A phenylalanine projects from a helix of the target, a DUF3848 domain-containing protein from Oscillibacter, into a mostly helical site that combines nonpolar side chains with charged ones. The starting binder was a 63-residue minibinder that met this site with two helices.

Target sequence: MTQTAMTADEVREALRRKLQERWNTYSAEILRRPSTEIFDRADEIAAARFCYEQLTENLTSYPAEYLEYLLRFQNPLSVVQDQWISEQNVDYSDEFEHTLWTIQNERAAEQGYPLDPECKPEQSGPSMC

Starting binder sequence: QRRRRMSREQLIRYILRKAHVVLDFLEDAGADPERLYDLLEVAFEIIRAIAENRSGDGDWRIQ

That phenylalanine, target Phe39, was surrounded by binder Ile15 and Lys18 from the first helix and Leu39, Val42 and Ile46 from the second. Along the first helix, Val21 rested against target Ala46, Val22 against target Ile38 and Ala42, and Tyr14 hydrogen-bonded to target Asp43.

All structures and outcomes here were computed, and none was checked by experiment. Each trial made substitutions in the best design so far, called the parent, and was compared with it.

## Trial 1: Lys18Glu and Leu39Val

Binder Lys18 lay against target Phe39 and Ala42, and binder Leu39 also touched Phe39. With glutamate and valine in their places, the modelled interaction became much weaker, and the pair was discarded. The variant could not be placed reliably. A negative charge near target Asp40 and Asp43 may have been unfavorable, as may a shorter side chain beside Phe39, but the effects were not separable.

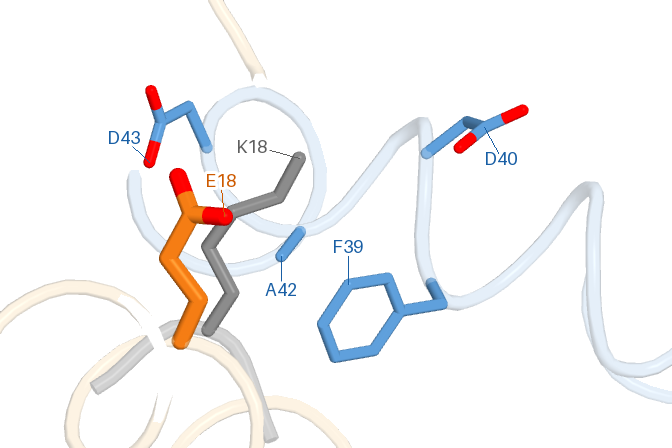
Lys18Glu beside target Phe39, Asp40, Ala42 and Asp43, with the old side chain in gray, the new one in orange and target residues in blue. In every panel, a dashed line is a polar contact in that particular model; a bond that most other predictions lack is treated as absent in the text.

## Trial 2: Arg35Glu

This substitution reversed the charge of binder Arg35, which hydrogen-bonded to target Ser35 and to the backbone of target Leu31 and Arg33. By the model, the variant was far less likely to bind, and it was dropped. Its position on the target was uncertain. Arginine can donate hydrogen bonds to backbone carbonyls, whereas a carboxylate cannot, which probably explains the loss.

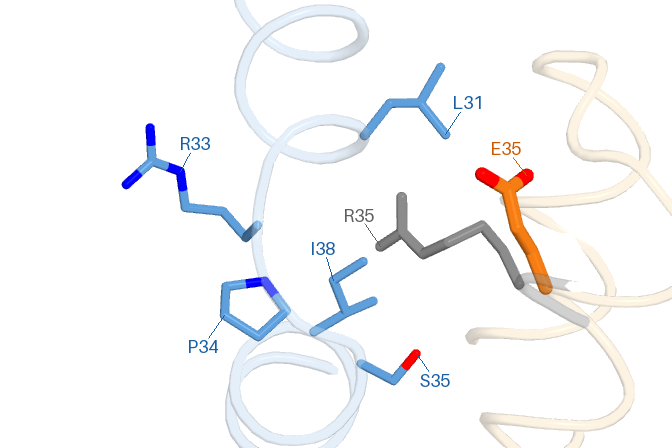
Arg35Glu near target Leu31, Arg33, Pro34 and Ser35.

## Trial 3: Lys18Glu and Asp28Gly

Glutamate again replaced binder Lys18 beside target Phe39 and Ala42, while glycine replaced Asp28, the salt-bridge partner of target Arg49. The modelled interaction weakened sharply, so the parent stayed. No dependable arrangement of the complex emerged. Glycine cannot form that salt bridge and tends to loosen helices, although Lys18Glu could equally have been responsible.

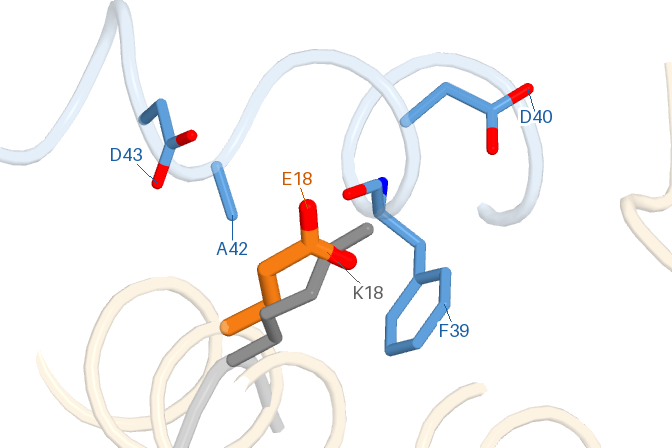
Lys18Glu with target Phe39, Asp40, Ala42 and Asp43.

## Trial 4: Lys18His

Histidine alone was substituted for binder Lys18, at the contact with target Phe39 and Ala42. This design was much less likely to bind, by the model, and was set aside. Its contacts could not be assigned with confidence. A short, mostly neutral ring probably reproduced neither the reach of lysine nor its charge near the target's aspartates.

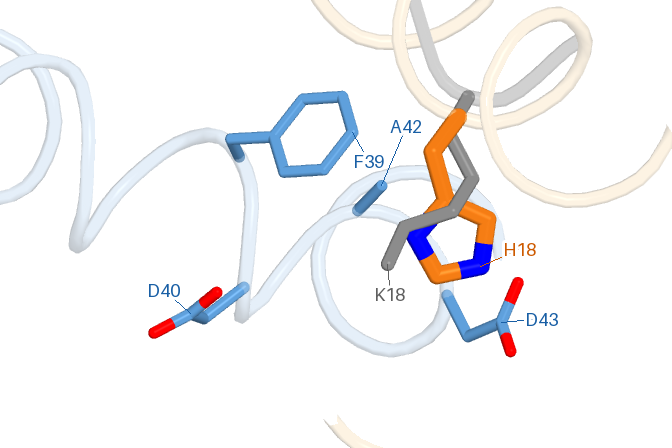
Lys18His among target Phe39, Asp40, Ala42 and Asp43.

## Trial 5: Asp38Ser and Val42Glu

In the binder's second helix, Asp38 only grazed target Ser35, while Val42 sat against target Thr36 and Phe39. Changing them to serine and glutamate made the modelled interaction weaker, and neither was kept. Ser38 remained marginal, and Glu42 merely brushed Ser35, Thr36 and Phe39. The loss of nonpolar packing at position 42 was a plausible cause, though this trial did not isolate it.

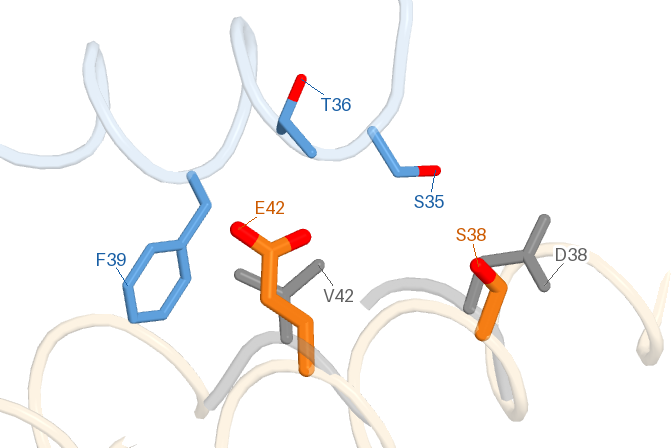
Val42Glu and Asp38Ser facing target Ser35, Thr36 and Phe39.

## Trial 6: Phe25Leu and Leu26Phe

These substitutions exchanged neighboring binder residues. Phe25 nestled among target Trp23, Ser27, Ile30 and Ile45, while Leu26 had only slight contact with target Leu31 and Ile38. The swap left the binder far less likely to bind, by the model, and was rejected. No reliable pose was found. Leucine may have underfilled the space around position 25, or the new ring at 26 may have crowded its surroundings.

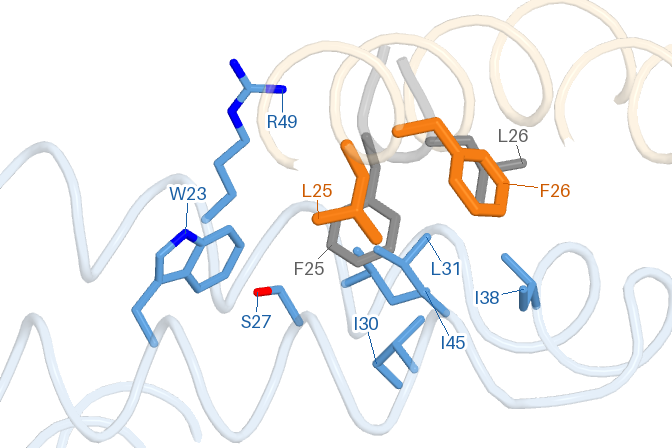
Phe25Leu and Leu26Phe with target Trp23, Ser27, Ile30, Leu31, Ile38 and Ile45.

## Trial 7: Lys18Trp

Tryptophan put a large aromatic group where binder Lys18 had met target Phe39 and Ala42. A much weaker modelled interaction followed, and the lysine stayed. The geometry of the complex was left uncertain. Like histidine, tryptophan lacks lysine's flexibility and full positive charge, and any stacking with Phe39 apparently failed to compensate.

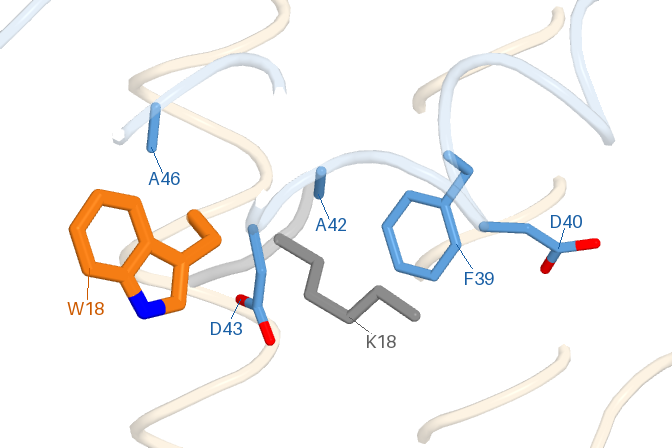
Lys18Trp next to target Phe39, Asp40, Ala42, Asp43 and Ala46.

## Trial 8: Lys18Leu and Ala19Leu

Leucines replaced binder Lys18, which contacted target Phe39 and Ala42, and Ala19, which scarcely reached Phe39. The model judged the result far less likely to bind, and it was not carried forward. It gave no trustworthy placement. Either removal of the lysine or added bulk at position 19 could have disturbed the fit around Phe39.

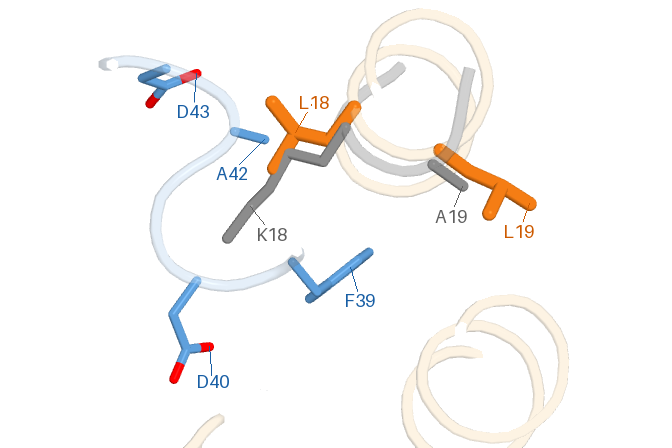
Lys18Leu and Ala19Leu laid onto the parent's pose, with target Phe39, Asp40, Ala42 and Asp43.

## Trial 9: Lys18Leu

Here leucine replaced binder Lys18 against target Phe39 and Ala42, with Ala19 intact. The modelled interaction was again much weaker, and the parent was retained. The pose was unreliable, so Lys18Leu was sufficient to cause a large loss. Taken together, the variants suggested that this position suited a slender, positively charged side chain, although Lys18 itself showed no salt bridge.

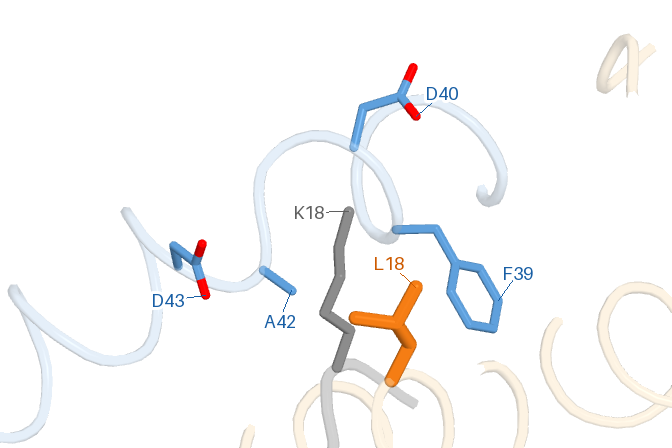
Lys18Leu alongside target Phe39, Asp40, Ala42 and Asp43.

## Trial 10: Ile46Arg

Binder Ile46, in the second helix, leaned on target Phe39. With arginine there, the modelled interaction became stronger, and this variant became the parent. Arg46 preserved the Phe39 contact and added a salt bridge to target Asp40. Its hydrocarbon stem probably took over the role of isoleucine, while its tip engaged a polar partner that isoleucine could not.

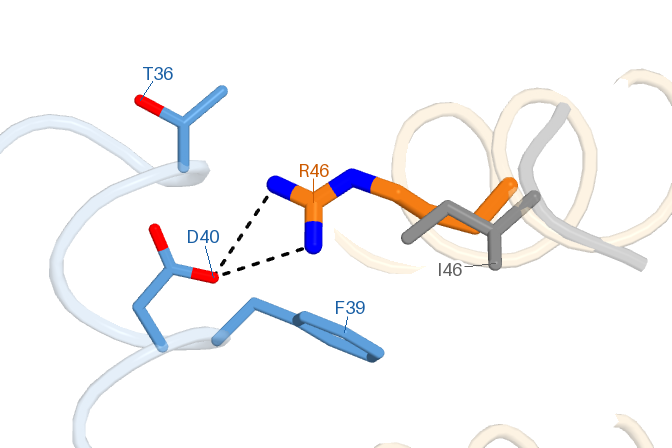
Ile46Arg with target Thr36, Phe39 and Asp40.

## Trial 11: Leu26Ile

Binder Leu26, which lightly touched target Leu31 and Ile38, was changed to its isomer. The modelled interaction was essentially unchanged, and leucine was kept. Ile26 grazed only Leu31, while binder Leu39 gained contact with target Ser35 and Ile38. Position 26 seemed peripheral enough to tolerate a small change of shape.

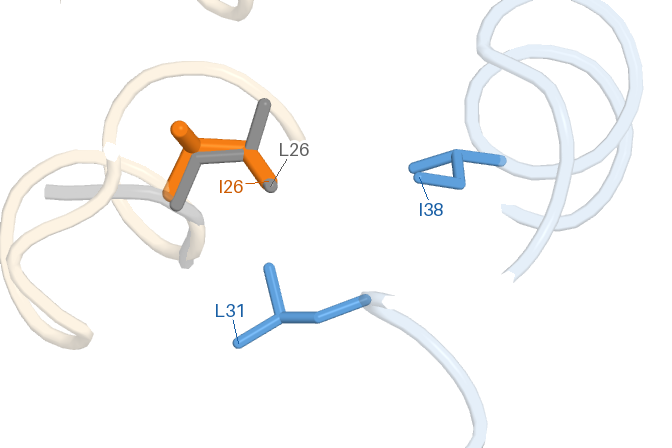
Leu26Ile near target Leu31 and Ile38.

## Trial 12: Asp38Ser

Serine replaced binder Asp38, at the fringe of target Ser35, this time alone. The design was about as likely to bind as its parent, by the model, and was not adopted. Ser38 hydrogen-bonded to Ser35, but an exposed bond may gain little over bonding to water. This pointed to Val42Glu as the likelier cause of the loss in trial 5, though the parents differed.

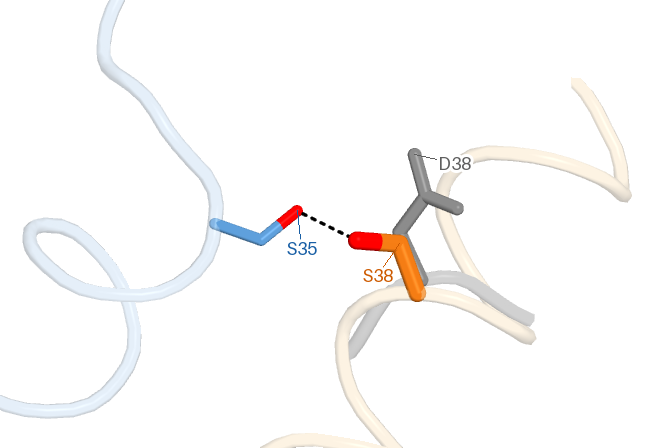
Asp38Ser opposite target Ser35.

## Trial 13: Asp28Glu

This substitution lengthened binder Asp28, which formed a salt bridge with target Arg49. It made no appreciable difference to the modelled interaction, so aspartate remained. Glu28 formed the same bridge, presumably because the flexible arginine could accommodate either length.

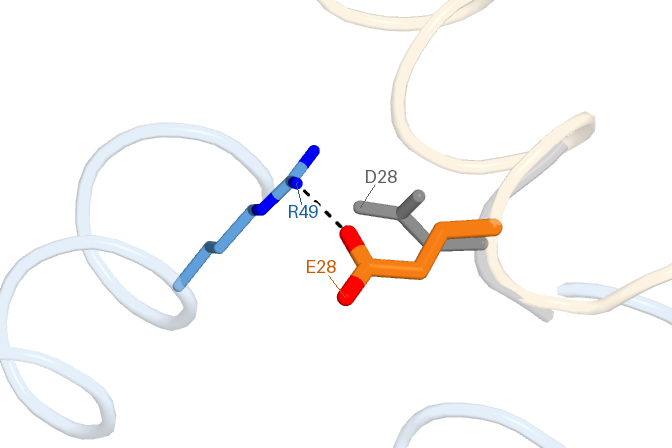
Asp28Glu and target Arg49.

## Trial 14: Val21Leu

Binder Val21, which in this parent rested on target Ala42 and Ala46, was enlarged to leucine. The modelled interaction held about level, and the parent stood. Leu21 retained only the Ala46 contact, and a hydrogen bond involving backbone appeared between binder Asp24 and target Arg49. The flat alanine surface probably offered little room for extra bulk to be useful.

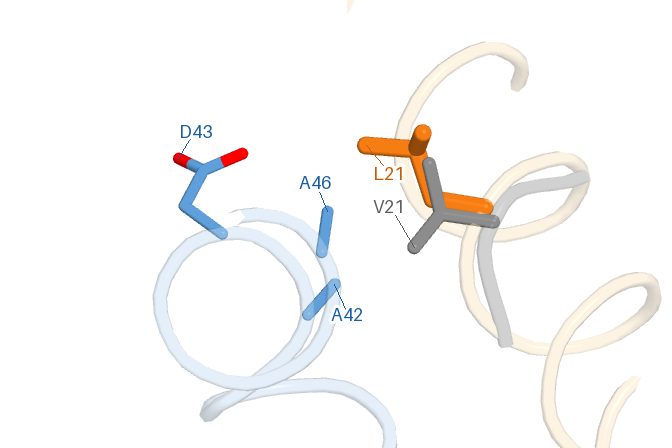
Val21Leu over target Ala42, Asp43 and Ala46.

## Trial 15: Arg46Tyr

Tyrosine replaced binder Arg46, which touched target Phe39 and paired with target Asp40. By the model, binding was about equally likely, and arginine stayed. Tyr46 lay against Phe39 and hydrogen-bonded to Asp40. The position therefore appeared to reward a nonpolar body with a hydrogen-bond donor at its tip, whether charged or not.

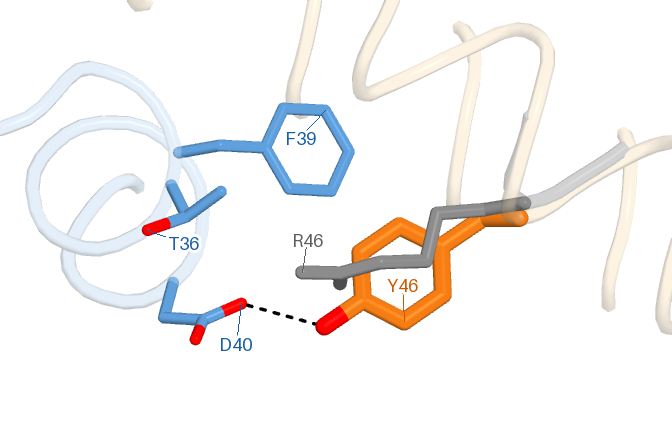
Arg46Tyr beside target Thr36, Phe39 and Asp40.

## Trial 16: Asp24Glu

Binder Asp24, only just in contact with target Arg49, was extended to glutamate. The modelled interaction became neither stronger nor weaker to any clear degree, and the substitution was left out. Glu24 was just as marginal to Arg49, so the added length seemed to provide nothing new.

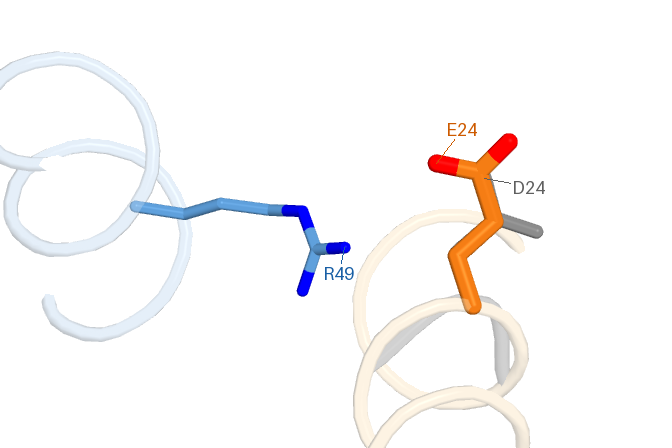
Asp24Glu near target Arg49.

## Trial 17: Phe25Val and Leu39His

Valine replaced binder Phe25 among target Trp23, Ser27, Ile30 and Ile45, and histidine replaced binder Leu39 against target Phe39. Together they made the modelled interaction much weaker and were discarded.

Val25 touched Trp23, Ile45 and Arg49 but lost Ser27 and Ile30, while His39 still met Phe39. New contacts from binder Leu26, Ala29 and Arg35 to target Leu31, Ser27 and Ser35, respectively, did not compensate. An underfilled pocket at position 25 was a plausible cause, but the more polar His39 may have contributed.

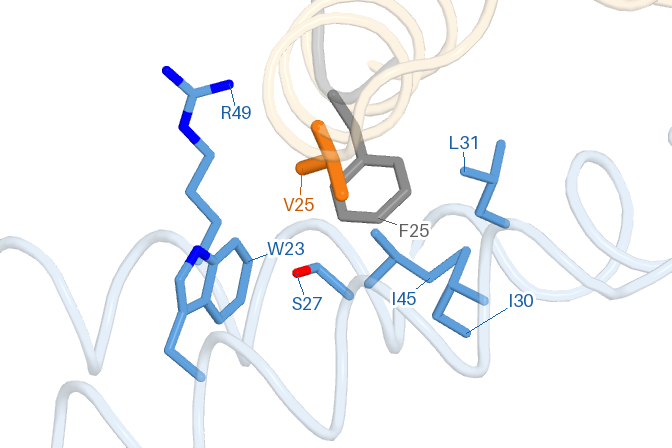
Phe25Val with target Trp23, Ser27, Ile30, Ile45 and Arg49.

## Trial 18: Phe25Pro and Ala43Gly

Binder Phe25, in its pocket by target Trp23, became proline, and Ala43, which skimmed target Phe39, became glycine. The variant was less likely to bind, by the model, and was not retained.

Pro25 left the pocket and touched only target Arg49, while Gly43 stayed marginal. Binder Val22 shifted from target Ile38 to Ile45, Arg35 bonded to target Ser35, and Asp28 came near the like-charged target Glu53. Lost packing and two helix-destabilizing residues could each have mattered. The contacts did not explain why this loss was milder than with the other Phe25 variants.

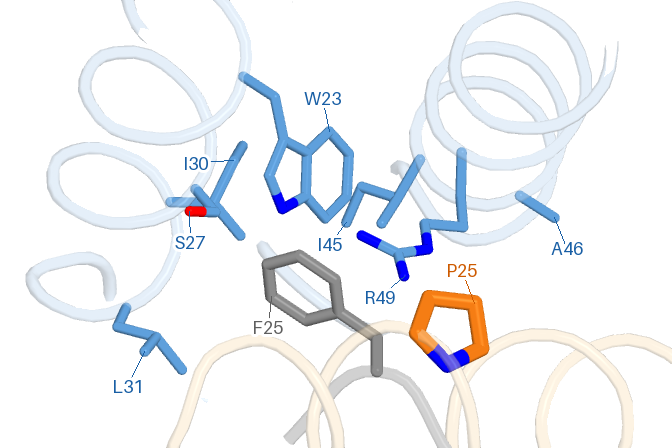
Phe25Pro with target Trp23, Ser27, Ile30, Ile45 and Arg49.

## Trial 19: Arg35Lys and Leu39Met

In the parent, binder Arg35 hydrogen-bonded to the backbone of target Leu31 and Arg33, and binder Leu39 contacted target Phe39. Lysine and methionine at these positions strengthened the modelled interaction, and both were carried forward.

Lys35 kept only the bond to Arg33, and binder Ala29 lost contact with Leu31, but Met39 spread across target Ser35, Ile38 and Phe39. Flexible methionine may have fitted this surface more closely while lysine preserved a positively charged donor. Neither was tested alone, so the gain belonged to the pair.

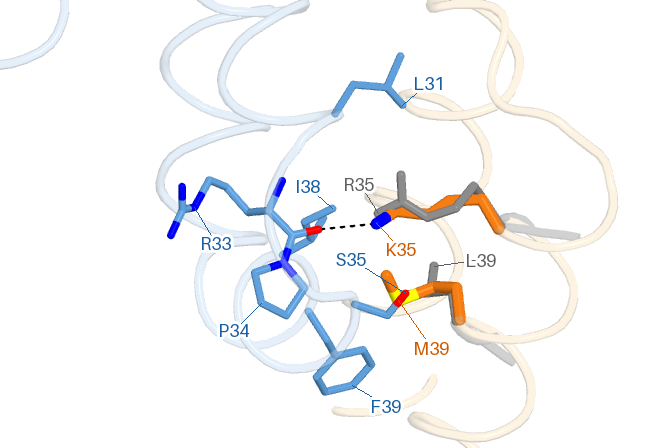
Arg35Lys and Leu39Met with target Leu31, Arg33, Ser35, Ile38 and Phe39.

## The final design

The best design came from trial 19 and carried Arg35Lys, Leu39Met and Ile46Arg. Its modelled interaction was far stronger than that of the starting binder, and its interface was predicted with confidence. Binder Asp24 now joined Asp28 in salt bridging to target Arg49.

Final binder sequence: QRRRRMSREQLIRYILRKAHVVLDFLEDAGADPEKLYDMLEVAFERIRAIAENRSGDGDWRIQ

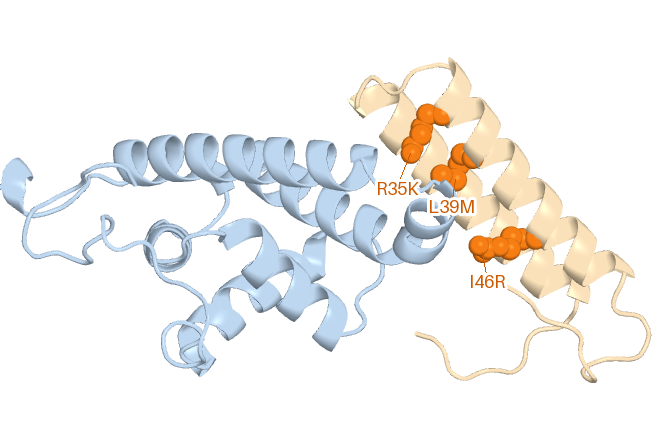
The whole final complex, with the target in pale blue, the binder in pale orange and the side chains that differ from the start as orange spheres.

## What the target wants from a binder

The predictions favored enclosing target Phe39 with hydrocarbon from binder positions 15, 18, 39, 42 and 46. Lysine was preferred at 18 over everything tried, and position 46 suited arginine or tyrosine, which covered Phe39 while bonding to target Asp40. Methionine at 39 was favored in combination with lysine at 35, where a positively charged donor could reach the backbone of the target loop at Arg33.

The best models also kept phenylalanine at 25 in the pocket by target Trp23, valines at 21 and 22 over target Ala42, Tyr14 bonded to target Asp43, and an acid of either length at 28 facing target Arg49. Conservative changes at 21, 24 and 26, and serine at 38, offered no predicted gain.

The predictions argued most directly against replacing Lys18 with histidine, tryptophan or leucine, and against glutamate at 35. With less certainty, because these substitutions were made only in pairs, they also disfavored glutamate at 18 or 42 and smaller side chains in place of Phe25.